# Designing a minibinder against Si:dkeyp-69e1.8

The target is Si:dkeyp-69e1.8 from teleost fish, or possibly one domain of it: AAELRLVALGRTGAGQSAAANTILGLQAFQPPQGTDAAAARDSQKHRGEAAGRKVVVITSPDWFSSGSVPDETKHLISSFVALSSPGPHAFLLCVPVGQPTDGEAKALDALERLFGPSAVSRHTIVLFTHTDELEEGEQLGEHLTTWRRDLLELVERCGDRYHTLESRDREAEEGRRAVEELLEKVEQAVRESGTEHFSCPLYQEAEARVRERQAEIVRQSRERSGGGEAPSDDQVCPADSRPEEDMDDEELERVREEAERSITDLNLDLGDIFPSLSVSPSSPAPSFLWGLWEKLTGWVKRLPKLVRREALLGALVGLFVGGPFGSMLGATVGSVATEVGRRKTQKNK

The starting binder has 87 residues: MKEKIAKIKALSEALVYATRDLSAEEQKELVGQMLDIIVEEFPDILGARVRQAKNADQEDVLFVMLAYIEGGKKDSSTFSVLLNPDN

Predicted structure:
């Protein structure tokens, strides 16, 4: 196909909109017109041309890290699926390089559950963002291999596909080359899959419902103008439906997008997207920690008096003397410090 | 190694709690100092980094990255500590 469809996913703040703008050159070409902000937390769809290709980027709000209710998650997923029907050429998982991974593995689990394992393994590219958070002179590959095995695991699940578009002072030529390389990776992944784009039963359902809605919109338009209905569902035919009929590619796109946005209730199985965690018990502290004890307590004693030394020393004692190191010390330290303060106040009554 | 990381996380949480009246930058610096001491004491821990970041709920955290050797192979792990726990 001549048009590439990309779905950009990520947590809030992961840079999905910035990536879409960079891919499409929106400051240079066509800002979206009108009403996209009126949708509260809906996916956005942006069109443009990049590196000689027609490109559509769909951005999705964070649906996987917020712990949202199932109905809200269903709405958000239905929205980006309908907007990217009949199926994307790639999913772009936007991942900030300097922030904790928080839900990205769950997002990939959900994509596998909803769309099948090939959605992740063959059709997802990890798009690293906020690369200014790397140390000066540090290459992305070095950062991943030295410090972020968790990010390498995401990349491995995605067939070792990753990319970055960002440079803080990147020249326009270098930026265009990065976009072209991304699109080449998308095209290569599609060629290796042997299909025109990713597809699965859920995307087939979405496309069917979008086409039904398109036909309904066209029929309603023709009925206002006295026109008949057309039973053809394999093309968009807005020019046949409107007497004002200088209907052009923009109007066709507008009818299609209206149909896509009307689909909010696809049949999703959201089952175990958020699995529970088990906690393993810990072993007692061995004697090799004695040198650490002396160094840490010495350091604590040199801290300024504004630091709550008593709580920190209590935490150290708990780690070395109290034995059961499997408990979460933050809550224990907080409870002890708060209780001591409260008891002192009550005794002075 | 899993146990060491859990202990390092617990110490980091305790330090953040004990220093909750300080600025986030001061807390980051103190966590960094503690991590430097720990790295010196464990030859299989190759290094540590700490930075201010945000978690998925857009809460401020200290994000800790540890590089280490386990079973003869280089590896890494991360954890986060909330900077502004529920007051």
């Amino acid at each position: 196909a001549a048009e590439l469809r990309l779905v950009a996913l990520g947590r809030t703040g992961a840079g999905q909109s910035a990536a879409a703008n960079t891919i499409l050159g929106l400051q240079a070409f066509q800002p979206p017109q009108g009403t996209d902000a009126a949708a509260a937390r809906d996916s956005q769809k942006h069109r443009g041309e990049a590196a000689g290709r027609k490109v559509v980027v769909i951005t999705s709000p964070d649906w996987f890290s917020s712990g949202s209710v199932p109905d809200e998650t269903k709405h958000l997923i239905s929205s980006f699926v309908a907007l990217s029907s009949p199926g994307p050429h790639a999913f772009l998982l936007c991942v900030p390089v300097g922030q904790p991974t928080d839900g990205e593995a769950k997002a990939l689990d959900a994509l596998e559950r909803l769309f099948g394992p090939s959605a992740v393994s063959r059709h997802t590219i990890v798009l690293f963002t906020h690369t200014d958070e790397l140390e000066e002179g540090e290459q992305l590959g070095e950062h991943l291999t030295t410090w972020r095995r968790d990010l390498l695991e995401l990349v491995e699940r995605c067939g070792d596909r990753y990319h970055t578009l960002e440079s803080r002072d990147r020249e326009a030529e270098e930026g265009r080359r990065a976009v072209e390389e991304l699109l080449e990776k998308v095209e290569q992944a599609v060629r290796e899959s042997g299909t025109e784009h990713f597809s699965c039963p859920l995307y087939q359902e979405a496309e069917a419902r979008v086409r039904e809605r398109q036909a309904e919109i066209v029929r309603q338009s023709r009925e206002r103008s006295g026109g008949g209905e057309a039973p053809s569902d394999d093309q968009v035919c807005p020019a046949d439906s409107r007497p004002e009929e200088d209907m052009d590619d923009e109007e066709l796109e507008r009818v299609r997008e209206e149909a896509e946005r009307s689909i909010t209730d696809l049949n999703l199985d959201l089952g175990d997207i958020f699995p529970s965690l088990s906690v393993s018990p810990s072993s007692p502290a061995p004697s090799f920690l004695w040198g650490l004890w002396e160094k840490l307590t010495g350091w604590v004693k040199r801290l300024p008096k504004l630091v709550r030394r008593e709580a920190l020393l209590g935490a150290l004692v708990g780690l070395f003397v109290g034995g059961p190191f499997g408990s979460m010390l933050g809550a224990t330290v907080g409870s002890v410090a708060t209780e001591v303060g409260r008891r002192k106040t009550q005794k002075n009554k | 190694m899993k146990e060491k990381i859990a202990k390092i996380k617990a110490l980091s949480e305790a330090l953040v709690y004990a220093t909750r009246d300080l600025s986030a930058e001061e807390q980051k610096e103190l966590v960094g100092q503690m991590l430097d001491i720990i790295v010196e004491e464990f030859p299989d821990i190759l290094g540590a980094r700490v930075r201010q970041a945000k978690n998925a709920d857009q809460e401020d955290v200290l994000f800790v990255m540890l590089a280490y050797i386990e079973g003869g192979k280089k590896d890494s792990s991360t954890f986060s500590v909330l900077l502004n726990p529920d007051n």

The site has two parts. In the starting model, the binder's two helices lie against a largely hydrophobic region that includes target W299, L312 and L316. Its three strands and their loops meet a more polar surface around target G98 to D102 and W147 to R149.

All structures and binding outcomes here come from computation, not measurement. Each candidate is built on the current lead, the best design so far, and compared with it.

## 1. What does A10→T do in the first helix?

Result: The candidate is about level with the starting design. Alanine has no steady target contact, while threonine reaches target L319. The added contact brings no clear benefit, and A10 stays.

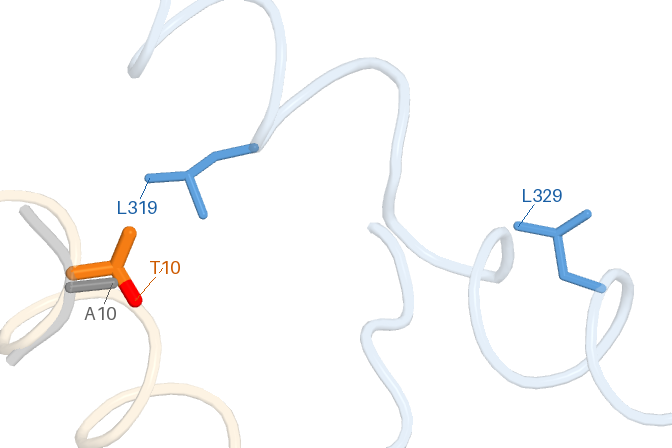
A10→T beside target L319 and L329, with the old side chain gray, the new one orange and target residues blue. Only one of the repeated predictions is pictured each time, with dashes for its possible hydrogen bonds; the text follows the consensus of the predictions, so the two can differ.

## 2. How does R51→N fare in the first strand?

Result: It is computed to be unfavorable. Arginine lies against target G98 and E133 and hydrogen-bonds to the G98 backbone. Asparagine holds no steady contact, probably because it is too short. The salt bridge from binder E40 to target K295 also disappears. R51 stays.

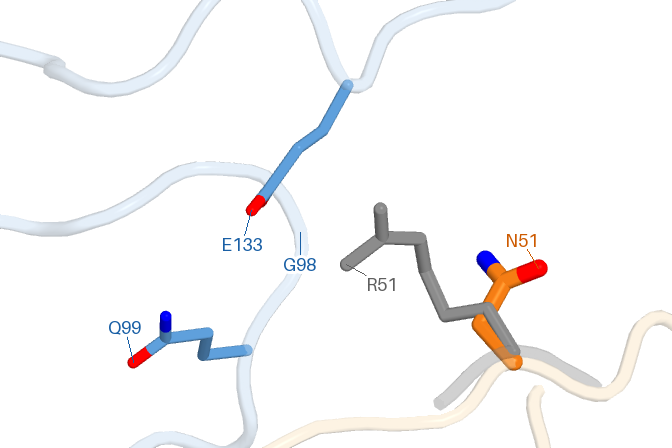
R51→N with target G98, Q99 and E133.

## 3. What if Y17→I is paired with F63→S?

Result: The pair is inferior by the score and is dropped. In the current lead, Y17 in the first helix only grazes target A337 and T338, while F63 in the second strand rests on target G98, Q99, P100 and R148. The candidate cannot be placed reliably. Losing the F63 ring seems the likelier cause, but neither substitution is tested alone.

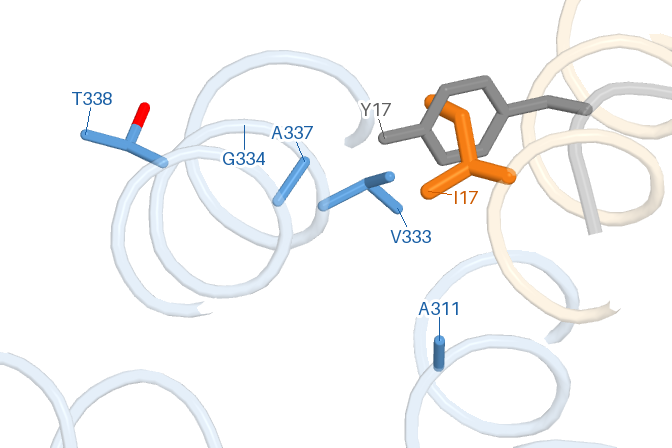
Y17→I near target V333, A337 and T338.

## 4. What follows from D75→E and S76→N in the third strand?

Result: The outcome is essentially unchanged. Binder D75 only brushes target T146 and R149, whereas the longer glutamate forms a salt bridge with R149. Binder S76 hydrogen-bonds to the target backbone at W147, R148 and R149; asparagine does so at T145, T146, R148 and R149, and packs more broadly. Binder E40 loses its bridge to target K295. Neither substitution is kept.

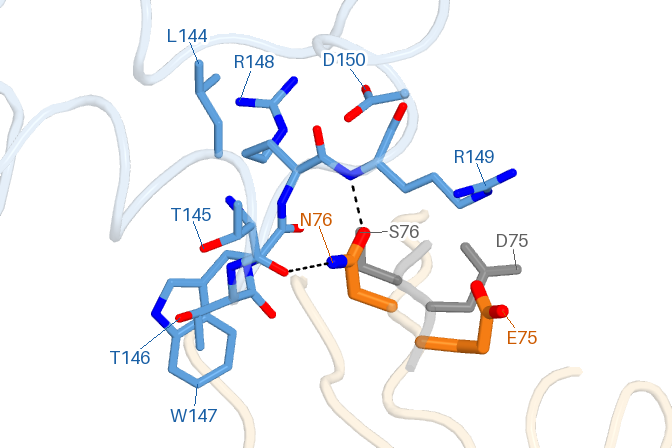
D75→E and S76→N along target L144 to D150.

## 5. How does a negative charge fare with A10→D?

Result: It is computed to be about neutral. Neither side chain contacts the target steadily, although binder N55 gains a backbone hydrogen bond to target R11. Position 10 appears tolerant of small polar residues, and alanine remains.

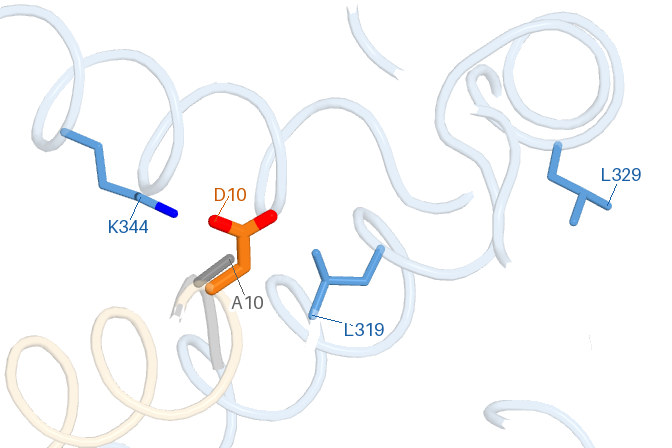
A10→D with target L319, L329 and K344.

## 6. What happens when Q58→G removes a side chain?

Result: The score hardly moves. Glutamine in the second strand lies against target T12, and glycine gives up that contact. Binder A56 gains a backbone hydrogen bond to target S65, which may compensate. Q58 stays.

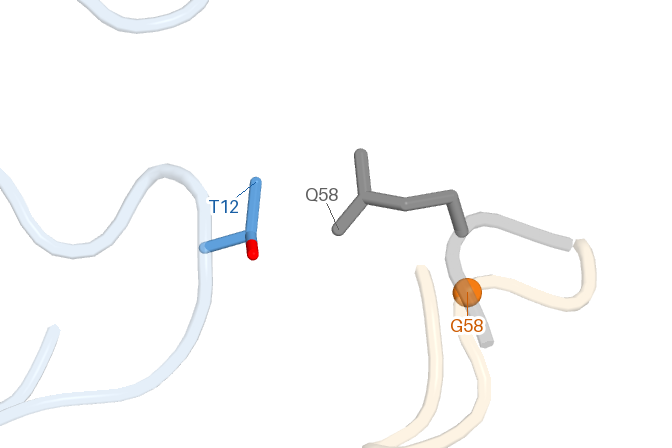
Q58→G beside target T12.

## 7. What does A14→I do in the first helix?

Result: This candidate is superior by the score and becomes the current lead. Alanine lightly touches target L312 and A315, and isoleucine only grazes A315. Elsewhere, binder T78 gains a hydrogen bond to target D150, while binder I37 and E40 lose contacts with target L296 and K295, respectively. A larger hydrophobic residue may suit these nonpolar surroundings, but its own contacts do not explain the gain.

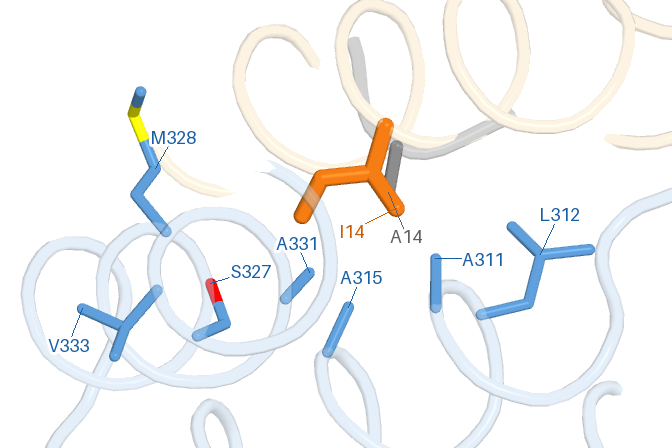
A14→I among target L312, A315, M328 and A331.

## 8. What does F63→A do on its own?

Result: It is computed to be strongly unfavorable. Phenylalanine covers target G98, Q99, P100 and R148, and with alanine there is no dependable model of the complex. A flat ring can lie against backbone, proline and arginine, a role that a methyl group presumably cannot fill. F63 stays.

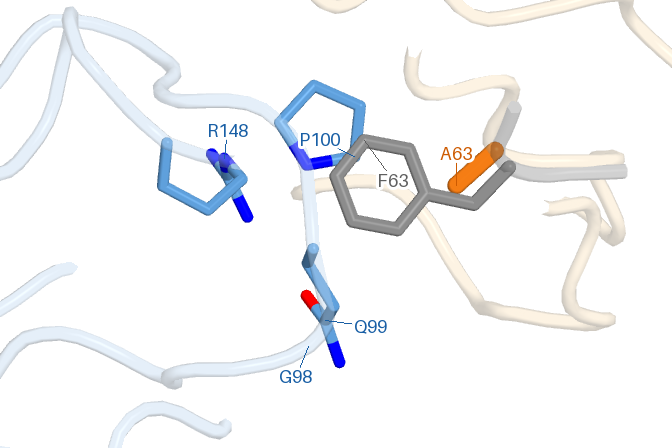
F63→A with target G98, Q99, P100 and R148.

## 9. How do D57→N and F63→V fare together?

Result: The candidate is far inferior by the score and is set aside. In the current lead, loop residue D57 hydrogen-bonds to target S66, and F63 spans the patch around target P100. The candidate's placement is uncertain. Valine may be too small to replace the ring, though removing the charge at position 57 could also contribute.

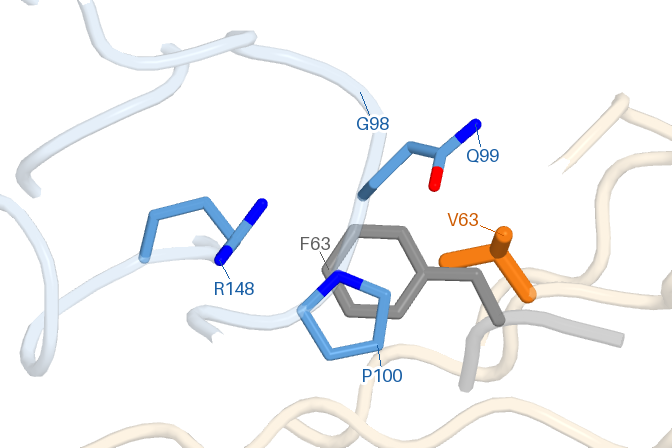
F63→V facing target G98, Q99, P100 and R148.

## 10. What comes of A56→S with M65→L?

Result: The pair is computed to be favorable, and both substitutions enter the current lead. In the binder's loop, A56 only skims target R11, D62, S65 and D102, whereas serine hydrogen-bonds to D102 through both backbone and side chain. In the second strand, leucine meets target W147 and R148 as methionine does. Binder T78 loses its bond to target D150. A hydroxyl suits the D102 carboxylate, but the credit cannot be divided between the substitutions.

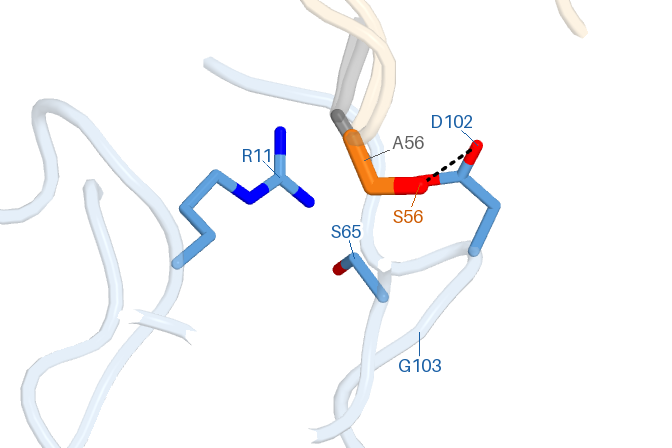
A56→S near target R11, S65, D102 and G103.

## 11. What if S56→A accompanies F63→L?

Result: By the score, this candidate is inferior. Alanine loses the bonds to target D102 and makes a backbone hydrogen bond to S65 instead. Leucine still reaches target Q99 and P100, but not G98 or R148. The binder shifts, bringing its A53 against target Q99 and its T78 against target R148. Either substitution could be responsible, and S56 and F63 remain.

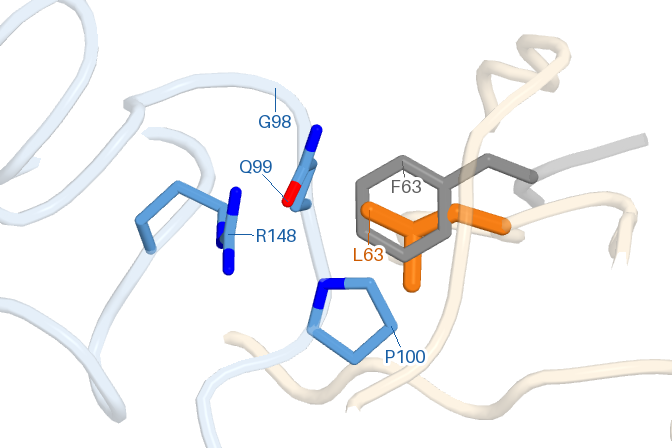
F63→L with target G98, Q99, P100 and R148.

## 12. What does K7→R change in the first helix?

Result: The substitution is computed to be favorable and joins the current lead. Lysine lies against target L319, while arginine lies against F320. The pose moves, and binder L11, I14 and L15 gain contacts with target F320, W293 and L316, respectively. The charge is the same, so the gain may come from arginine's flat end group suiting an aromatic neighbor, together with the reseated helix.

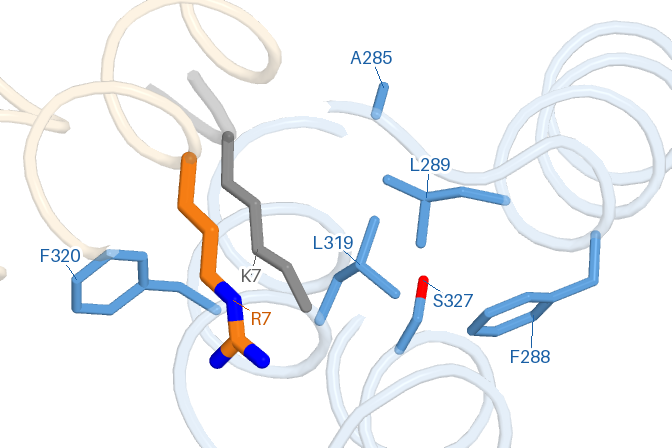
K7→R near target F288, L289, L319 and F320.

## 13. What happens if I14→A and L65→M restore two starting residues?

Result: The candidate is far inferior by the score, so I14 and L65 stay. Isoleucine now rests on target W293 and L316, whereas alanine makes only glancing contacts around target L312 and A315. Methionine keeps leucine's partners, target W147 and R148. As the pose shifts, binder R7 and I8 leave target F320, and binder L15 leaves target L316. This suggests that I14 helps seat the helix, though position 65 may share responsibility.

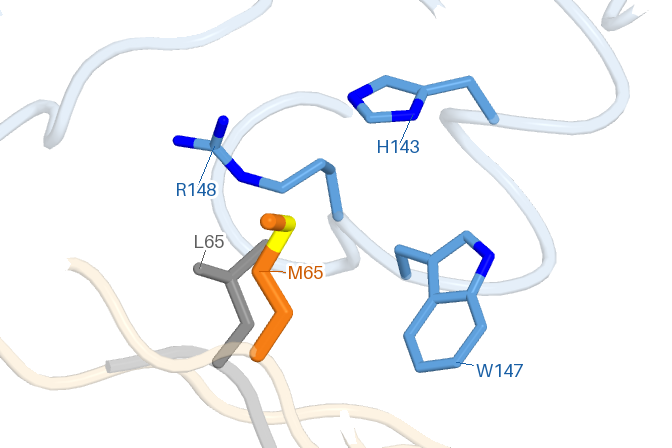
L65→M beside target H143, W147 and R148.

## 14. How does T78→D fare in the third strand?

Result: It is computed to be highly unfavorable. In the current lead, T78 again hydrogen-bonds to target D150. With aspartate, no reliable pose emerges, plausibly because a hydrogen-bond donor gives way to a negative charge that repels D150. T78 stays.

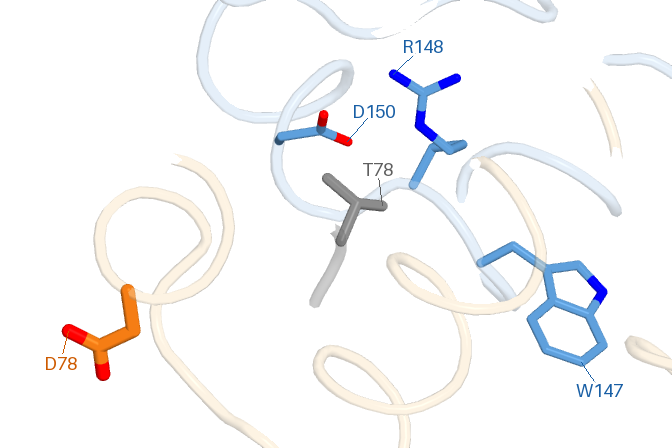
T78→D laid onto the earlier design's pose, with target W147, R148 and D150.

## 15. What does L30→A do in the second helix?

Result: Candidate and current lead are roughly tied. Leucine only brushes target R309 and L313, and alanine has no steady contact. The pose shifts, parting binder L15 from target L316 and binder I37 from target V317, without a clear cost. Position 30 seems peripheral, and leucine remains.

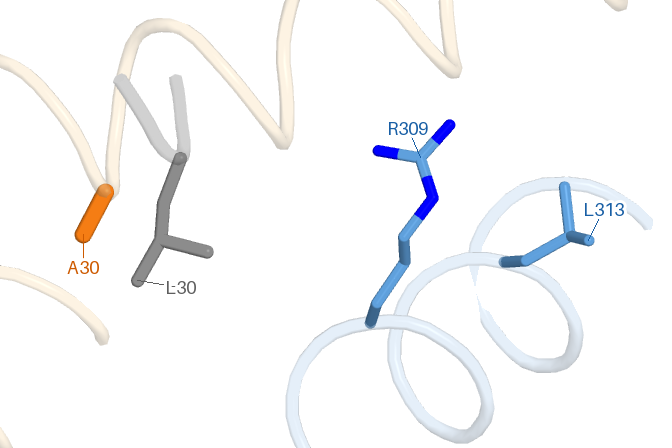
L30→A near target R309 and L313.

## 16. What about F42→V, in the loop after the second helix?

Result: Valine is far inferior by the score. Phenylalanine sits against target F320 and V321, and the candidate cannot be positioned with confidence. Valine is also hydrophobic, so the ring's reach and broad surface probably matter. F42 stays.

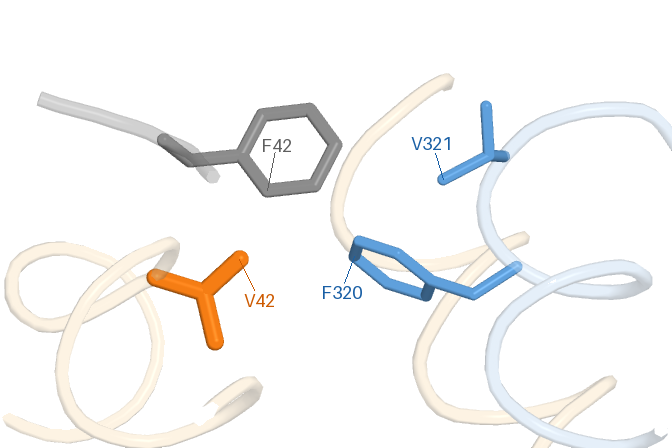
F42→V laid onto the earlier design's pose, with target F320 and V321.

## 17. What does L65→W do in the second strand?

Result: It is computed to be strongly unfavorable. Tryptophan keeps leucine's contacts with target W147 and R148 and adds H143. However, the binder shifts: its I8 leaves target F320, and its L11 and L15 leave target L316. Extra bulk on the strand may unseat the helix at the other part of the site. L65 stays.

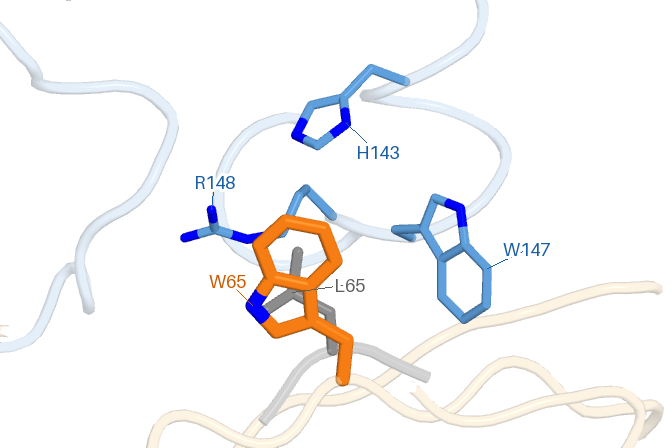
L65→W with target H143, W147 and R148.

## What does this target want from a binder?

The best design is candidate 12, which carries K7→R, A14→I, A56→S and M65→L. It is far superior to the start by the score, and its interface is predicted with confidence.

Its sequence is: MKEKIARIKALSEILVYATRDLSAEEQKELVGQMLDIIVEEFPDILGARVRQAKNSDQEDVLFVLLAYIEGGKKDSSTFSVLLNPDN

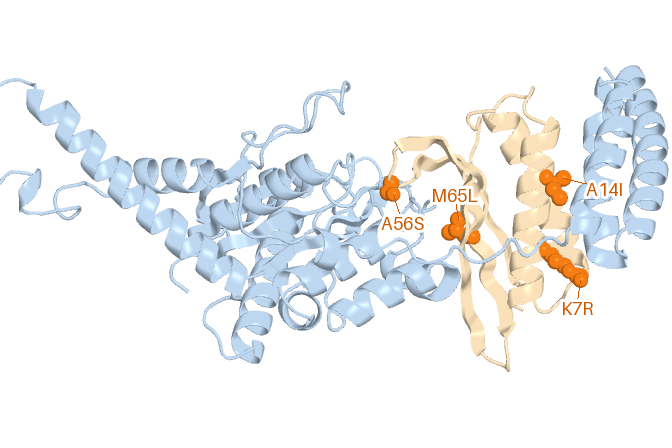
The whole final complex, with the target pale blue, the binder pale orange and side chains that differ from the start as orange spheres.

Against the target's helices, the predictions favor a broad hydrophobic face. Binder L11, I14, L15 and M34 gather around target L316, with I14 also reaching W293. Binder R7, I8, I38 and F42 meet target F320. Arginine is preferred to lysine at position 7, isoleucine to alanine at 14, and phenylalanine to valine at 42.

On the more polar surface, the predictions favor an aromatic ring at binder position 63, over target G98 to P100 and R148, and a long arginine at 51, near target E133. They also favor small hydroxyl residues facing the target's aspartates: binder T78 at D150 and binder S56 at D102. Leucine at 65 fits beside target W147, though S56 and L65 show their gain only as a pair.

The predictions weigh against shrinking binder F42, R51 or F63, placing an acid at 78, or enlarging 65 to tryptophan. The substitutions tried at 10, 30, 58, 75 and 76 make little difference, even when they add contacts. Overall, the predictions appear to favor side chains that let the helices and strands sit well at the same time.